Substitutions in a nanobody designed against a YlbF family regulator

The starting design is a 118-residue nanobody that sits side-on against the helices of its target, a YlbF family regulator from Halobacteria, using CDR2 and the neighboring framework. All structures and binding outcomes here are computed predictions, and none was measured.

Target sequence: MSEHVTTNSAVDDRLAAFIETITESEPYQQFVDSQQQLKADDDAQELLREFQTKQQQLQRDGFDQETMGELRELKAEMEDNETISDVRAAEAELVTLLEQTNDIISEKIGQEFAQTTGGGCC

Starting nanobody: QVQLQESGGGLVQPGGSLRLSCAASGFSFSNYAMSWVRQAPGEGREWVSSILLSEFSFYYADSVKGRFTIARDNVKNTLYLLMDSLKSDDTAVYYCARGPTLDSAPSWGQGTQVTVSS

Predicted structure:
Amino acid sequence: MSEHVTTNSAVDDRLAAFIETITESEPYQQFVDSQQQLKADDDAQELLREFQTKQQQLQRDGFDQETMGELRELKAEMEDNETISDVRAAEAELVTLLEQTNDIISEKIGQEFAQTTGGGCC
Amino acid sequence: QVQLQESGGGLVQPGGSLRLSCAASGFSFSNYAMSWVRQAPGEGREWVSSILLSEFSFYYADSVKGRFTIARDNVKNTLYLLMDSLKSDDTAVYYCARGPTLDSAPSWGQGTQVTVSS
Repeated sequence: MSEHVTTNSAVDDRLAAFIETITESEPYQQFVDSQQQLKADDDAQELLREFQTKQQQLQRDGFDQETMGELRELKAEMEDNETISDVRAAEAELVTLLEQTNDIISEKIGQEFAQTTGGGCC
Repeated sequence: QVQLQESGGGLVQPGGSLRLSCAASGFSFSNYAMSWVRQAPGEGREWVSSILLSEFSFYYADSVKGRFTIARDNVKNTLYLLMDSLKSDDTAVYYCARGPTLDSAPSWGQGTQVTVSS
């Protein structure tokens, strides 16, 4: 990893320490672990593909009662899938941490901070 | 500057359906959780539904579970709420908000009115 040498190197050092703190946190570790389990779970991946297909269909074709019904059933199946549920729970904790951090920074600088640096996932 | 614009509200009979849309700009939409919140006349704000960064990370208030469907389109920067089996108790102004919480004041739009009456 190249060291960034600029007139604001103290800020760079503090950012690196902050990122290390986030990546060592339990919410982050649980999110990474749950993502790895999701990638390895063929049944969960199939449910996600079906869900994405139906969601894209709804977005393209507009309001369609049959597609809404199928999407609702898929959401119920996904809520019952343990691997997907673990990702959802871990993501919720991580998003909460990152949004609380953004709120603190935004308050201290008196303006919106993380318009492009919010909690993006892998 | 964060901008959220709701649309798609209207007058429907009980049992009817509506699709609400929220066009988002001024921030990286795909990096934020998004929520729907509603406010009936003379009432406080009520959380309705949230969707996190993943399209499959969706949550609903008990009062709307099974009837409402939240969705996001990260290419079009648009949040949706598909409402089915509408009841008179669903009558409210519906707002989209950035974040999983109800209290981010500058993160709401102007709202869209949904009226369910016979």

Numbering is sequential along each chain and follows no antibody scheme. Binder F56 sits in a largely hydrophobic pocket formed by target L38, L48, M78, I84, V87 and R88, while binder L53, S54 and S57 hydrogen-bond to target E91. The framework rests against target F63, R72 and K75, and CDR3 reaches target E99. Each step makes substitutions in the binder and is compared with the baseline, the best design up to that point.

The first step is F27S, at a CDR1 phenylalanine with no lasting target contact. The ranking is essentially unchanged, and the starting design remains the baseline. The serine makes no lasting contact either, which probably explains the tolerance, although the pose shifts and binder R19 gains hydrogen bonds to the backbone of target L58 and Q59.

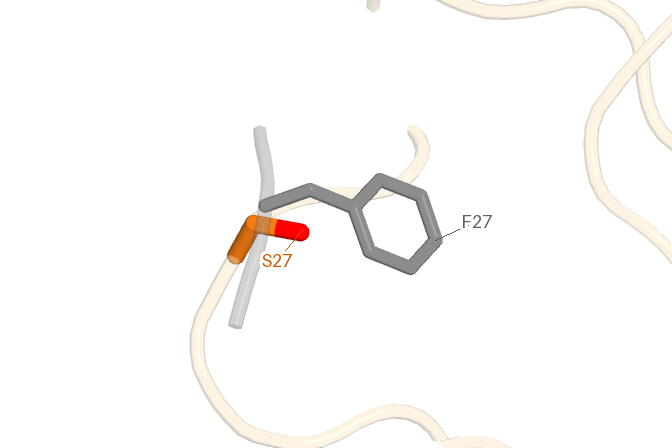
F27S, with the old binder laid onto the new pose, has the old side chain in gray and the new in orange; target residues, blue in close-ups, are too distant to be drawn. Here and below, any dashes link polar atoms that lie close in one sampled model; only those that persist from model to model count as bonds in the text.

S57V replaces a CDR2 serine that hydrogen-bonds to target E91. The calculation disfavors it, and the serine stays. The variant cannot be placed reliably on the target, but valine has no hydroxyl to offer the carboxylate, and its branched shape may also crowd the site.

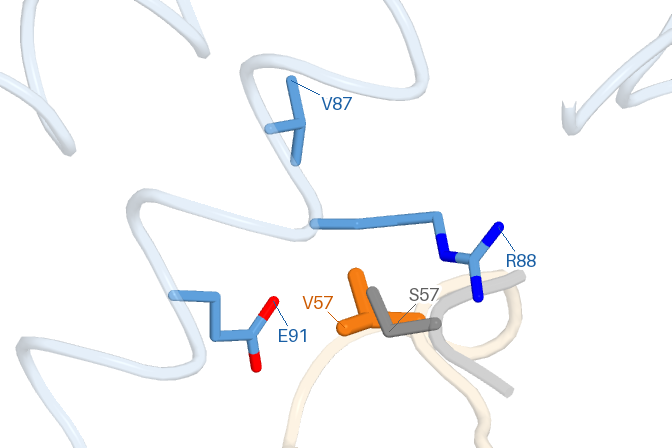
S57V with target V87, R88 and E91.

Y59Q changes a CDR2 tyrosine that hydrogen-bonds to the backbone of target R88. The variant ranks level with the baseline and is not kept. Glutamine loses that bond and only grazes target A92. New packing of binder F58 on target M78 and binder Y60 on target K75 may offset the loss.

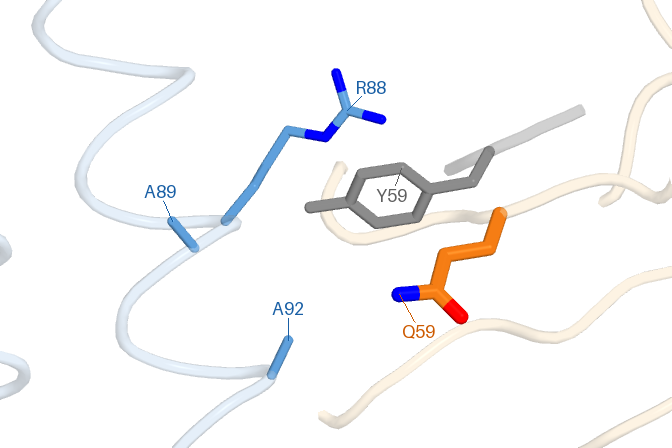
Y59Q with target R88, A89 and A92.

Y32L/G99A alters a CDR1 tyrosine that brushes target G118 and a CDR3 glycine with no persistent contact. The pair is predicted to destabilize the complex and is dropped. No dependable pose emerges. Either substitution could disturb the shape of its loop, but their effects cannot be separated.

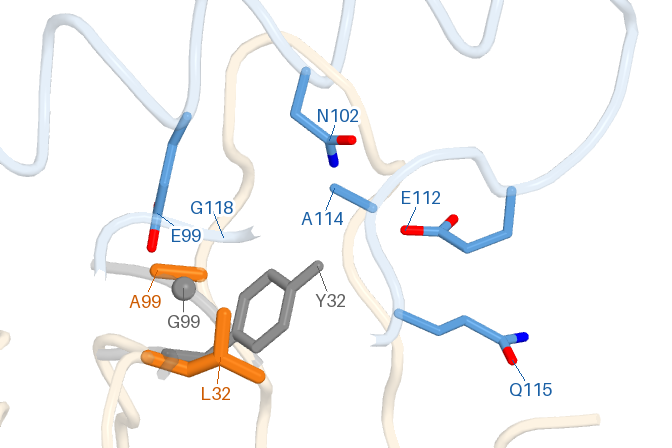
Y32L/G99A laid onto the earlier design's pose, with target E99, N102, E112, A114, Q115 and G118.

F27S/L52F combines the earlier CDR1 substitution with one at a CDR2 leucine lying against target E91 and A92. This variant ranks lower and is set aside, its binding geometry uncertain. Since F27S alone is neutral, L52F is the likelier cause: a rigid ring may not fit where leucine meets the helix.

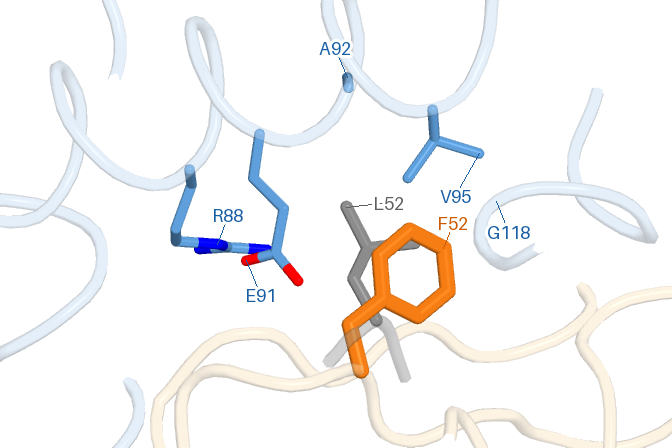
L52F with target R88, E91, A92, V95 and G118.

S54T/E55W changes adjacent CDR2 residues, a serine bonded to target E91 through both backbone and side chain, and a glutamate resting on target F51. The calculation strongly favors the pair, which becomes the baseline. Threonine keeps both bonds, while tryptophan spreads over target L48, F51 and Q52. The pose shifts, and binder F58 gains packing on target M78. Covering a mostly nonpolar patch with an indole in place of a carboxylate is a plausible reason, though the threonine may contribute too.

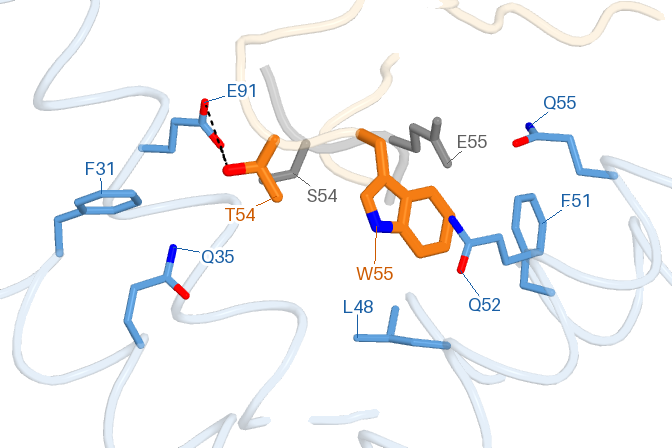
S54T/E55W with target residues including L48, F51, Q52 and E91.

In CDR3, P100H replaces a proline that now only skims target V95. It is predicted to stabilize the complex and is carried forward. Histidine packs against target V95 and T96 and hydrogen-bonds to target T96 and E99, and its backbone also bonds to that glutamate. The pose shifts, adding a salt bridge from binder R98 to target E112. Proline has neither a backbone NH nor a polar side chain, so the new hydrogen bonding probably helps.

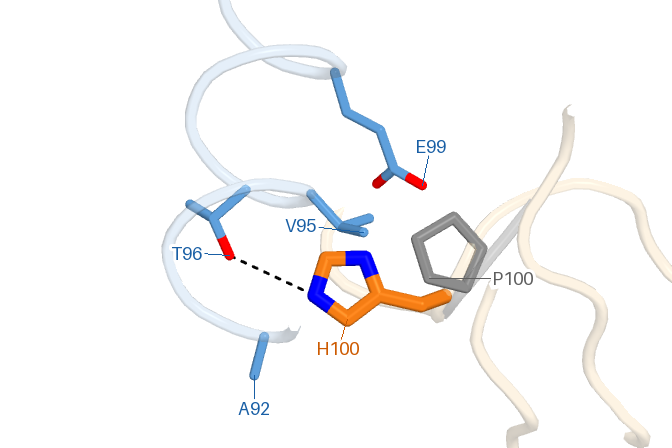
P100H with target A92, V95, T96 and E99.

W55D/P106S exchanges the tryptophan covering target L48, F51 and Q52, along with a CDR3 proline that has no regular partner. The result ranks lower, so the baseline holds. Aspartate hydrogen-bonds to target Q52 but gives up the packing, and serine just reaches target E112. The lost aromatic surface seems the likelier cost, though this step does not isolate it.

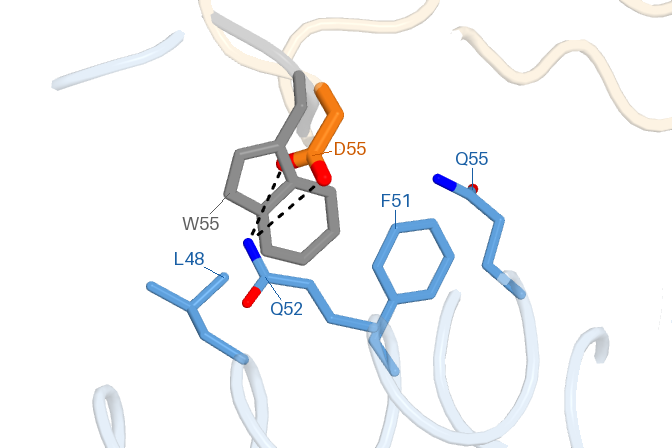
W55D with target L48, F51, Q52 and Q55.

P106R changes that same non-contacting proline on its own. The calculation favors it, and it joins the baseline. Arginine forms a salt bridge with target D103, and binder S104 gains a hydrogen bond to target E99, although CDR2 loses some contact with target R88. A long, positive side chain appears well matched to this acidic stretch.

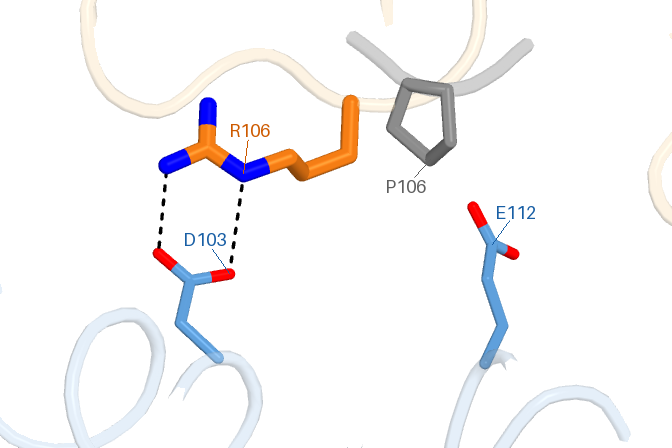
P106R with target D103 and E112.

G26S adds a side chain to a CDR1 glycine in faint contact with target T116. Predicted stability hardly moves, and the glycine stays. Serine only brushes target Q115 and T116, probably too lightly to matter, while binder H100 trades contact with target A92 for more with target T96 and E99.

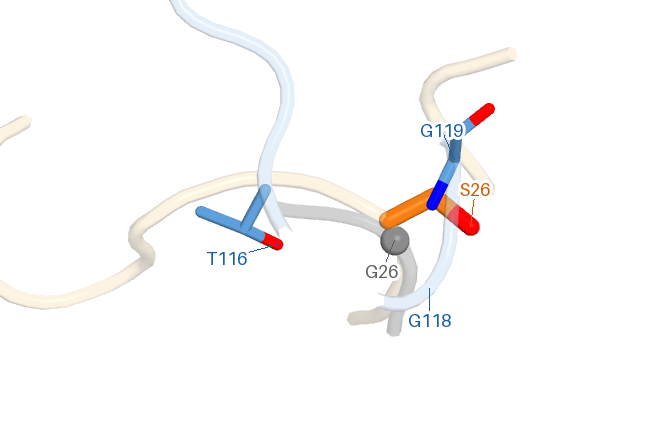
G26S with target T116, G118 and G119.

W55D now comes alone, replacing the ring that lies across target L48, F51 and Q52. It is predicted to destabilize the complex and is not adopted. Aspartate makes only glancing contact with target F51, Q52 and Q55, and the framework loses contacts with target K75. With the substitution isolated, there is firmer reason to think that this patch prefers a broad aromatic surface to a short, charged group.

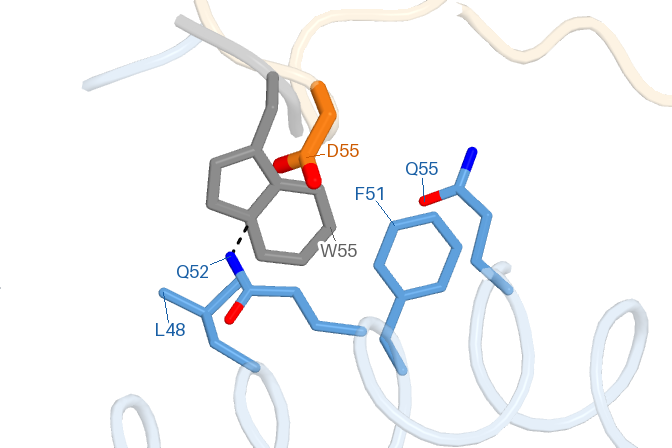
W55D beside target L48, F51, Q52 and Q55.

N31H replaces a CDR1 asparagine that has no stable contact with the target. The calculation shows no preference, so the baseline is unchanged. Histidine finds no partner either, suggesting that this position contributes little to the interface.

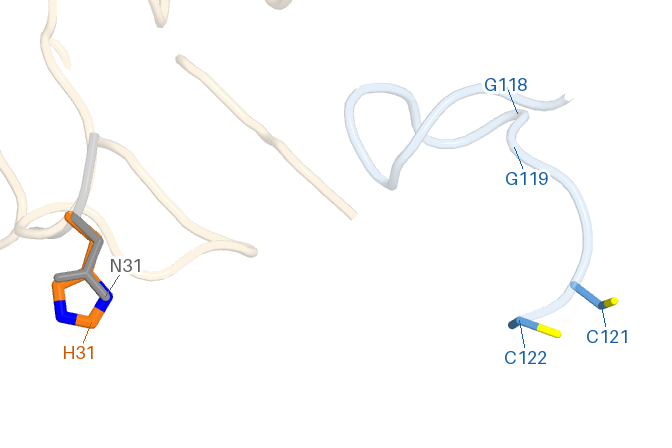
N31H with target G118, G119, C121 and C122.

S28T adds a methyl group to a CDR1 serine that grazes target Q115 and T116. The two designs rank about equally, and the serine is retained. Threonine still only skims target T116, so the added carbon presumably buries little surface.

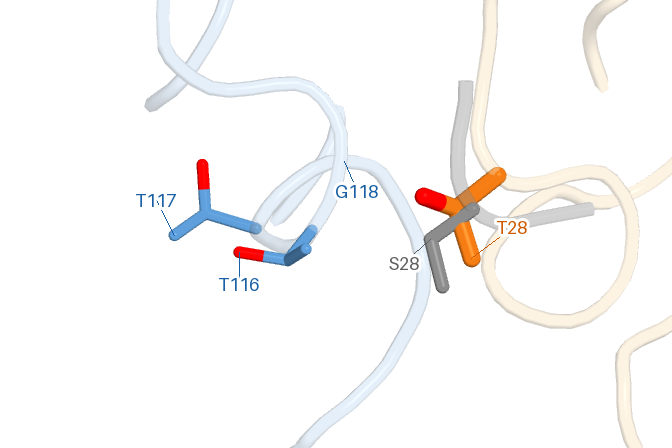
S28T with target T116, T117 and G118.

S57Q returns to the serine that hydrogen-bonds to target E91. This variant ranks far lower and is discarded. It yields no trustworthy pose, so the reason is tentative. Glutamine can donate hydrogen bonds but is much longer than serine, and together with the valine result this suggests that the site needs a small side chain with a hydroxyl near the backbone.

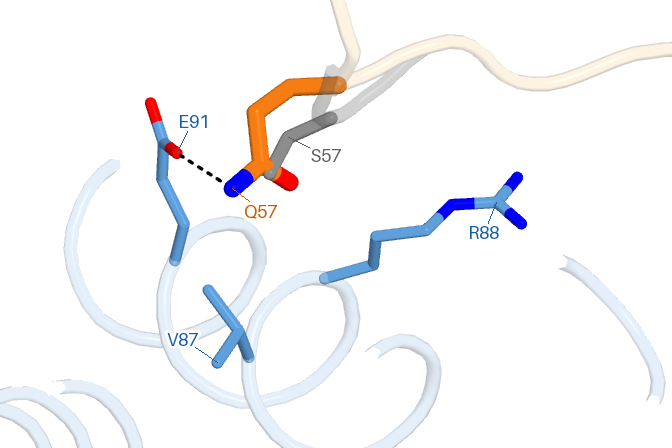
S57Q with target V87, R88 and E91.

W55G/H100R replaces the tryptophan on target L48, F51 and Q52, and the histidine that lies against target A92 and V95 with its backbone bonded to target E99. The pair is strongly disfavored by the calculation, and neither substitution is kept. Glycine scarcely reaches target F51 and Q55, whereas arginine preserves the contacts with target V95 and E99 and hydrogen-bonds to target T96. The salt bridge from binder K65 to target E79 also disappears. Losing the indole probably matters, as with W55D, but a cost from arginine cannot be excluded.

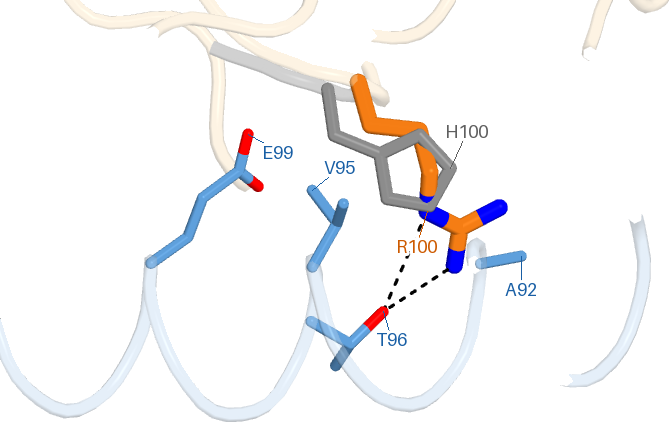
H100R with target A92, V95, T96 and E99.

Y59L revisits the tyrosine bonded to the backbone of target R88. It is predicted to destabilize the complex greatly, so the tyrosine remains. Leucine loses the bond and makes marginal contact with target A92. Glutamine does the same without penalty on an earlier baseline, so these contacts do not explain the difference. The position may need some polarity, or its role may depend on the surrounding design.

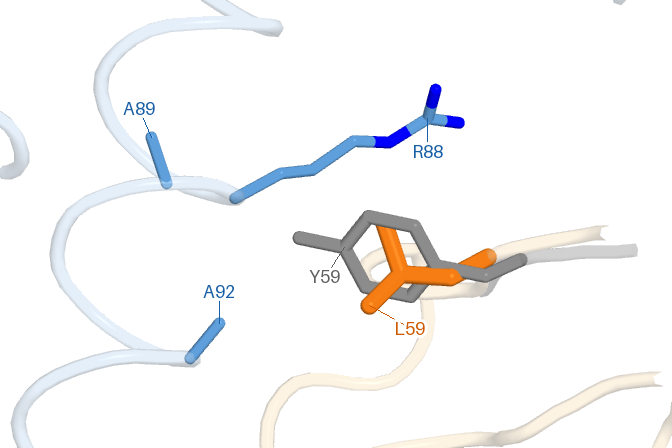
Y59L with target R88, A89 and A92.

A33G/S104P changes a CDR1 alanine that lightly touches target V95 and E99, and a CDR3 serine hydrogen-bonded to that glutamate. The variant ranks below the baseline and is dropped. Glycine's backbone now bonds to target E99, but proline makes no lasting contact, and binder H100 loses its backbone bond to the same glutamate. The rearranged network may be poorer overall, though neither substitution can be singled out.

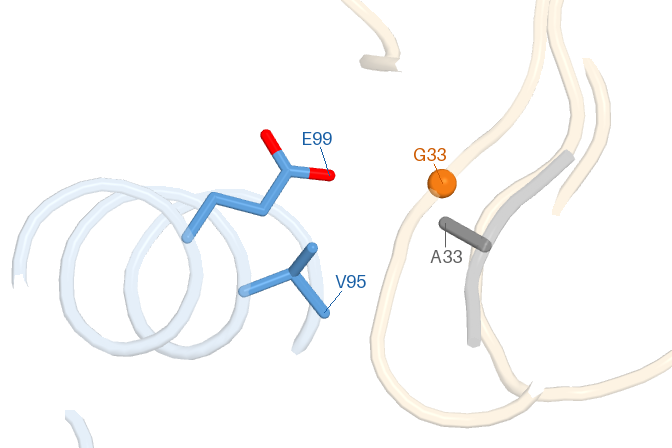
A33G with target V95 and E99.

H100K replaces the histidine that packs against target A92 and V95 and bonds through its backbone to target E99. The calculation rates the two alike, and histidine stays. Lysine preserves those contacts and adds a hydrogen bond to target T96, which suggests that the backbone bond and some packing matter more than the ring itself.

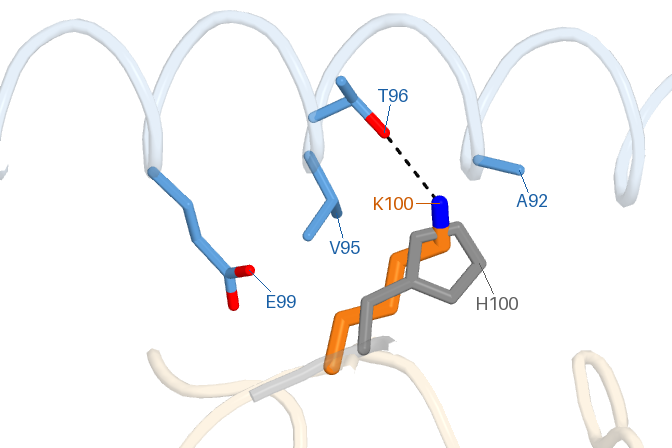
H100K with target A92, V95, T96 and E99.

F56M changes the phenylalanine seated among target L38, L48, I84 and V87, with its backbone bonded to target R88. The variant ranks far lower and is not kept. Methionine still reaches target L38, L48 and V87 but loses target I84 and the backbone bond. Although hydrophobic, its slim, flexible chain probably fills the pocket less well than a ring.

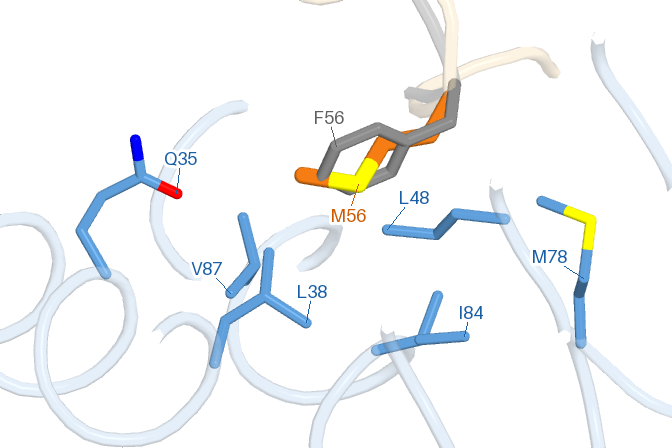
F56M with target Q35, L38, L48, M78, I84 and V87.

The best design of the series carries S54T/E55W/P100H/P106R. It ranks far higher than the start, and its interface is predicted with confidence.

Final nanobody: QVQLQESGGGLVQPGGSLRLSCAASGFSFSNYAMSWVRQAPGEGREWVSSILLTWFSFYYADSVKGRFTIARDNVKNTLYLLMDSLKSDDTAVYYCARGHTLDSARSWGQGTQVTVSS

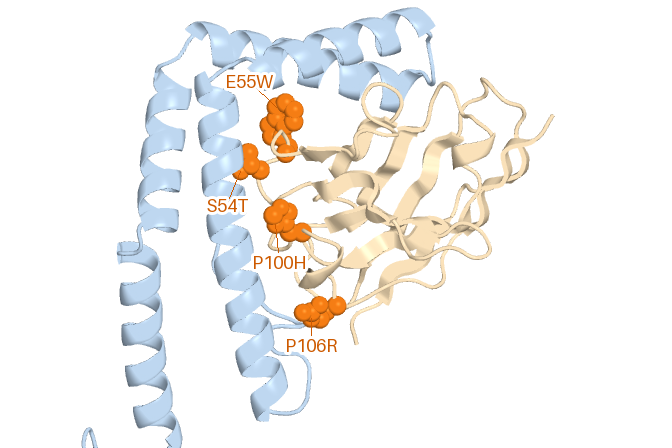
The whole final complex, with the target pale blue, the binder pale orange and the side chains that differ from the start as orange spheres.

Against this target, the predictions favor a binder anchored by CDR2, with phenylalanine at position 56 in the hydrophobic pocket and tryptophan at 55 over target L48, F51 and Q52. Small hydroxyl side chains at binder 54 and 57 pair with target E91. Leucine at binder 52 and tyrosine at 59 are best retained, although glutamine at 59 is tolerated in the starting design. Binder F58 and the framework extend the modelled interface around target K75 and F63, but these positions are not varied.

In CDR3, the predictions favor polar and basic partners for the target's acidic surface: histidine or lysine at binder 100, packing on target V95 with a backbone bond to target E99, and arginine at binder 106 opposite target D103. They argue against aspartate at binder 55, methionine at 56, valine or glutamine at 57 and leucine at 59. Phenylalanine at binder 52, glycine at 55 and the pairs Y32L/G99A and A33G/S104P also warrant caution, on evidence from combined substitutions only. The changes tried at binder 26, 27, 28 and 31 make little difference to predicted binding.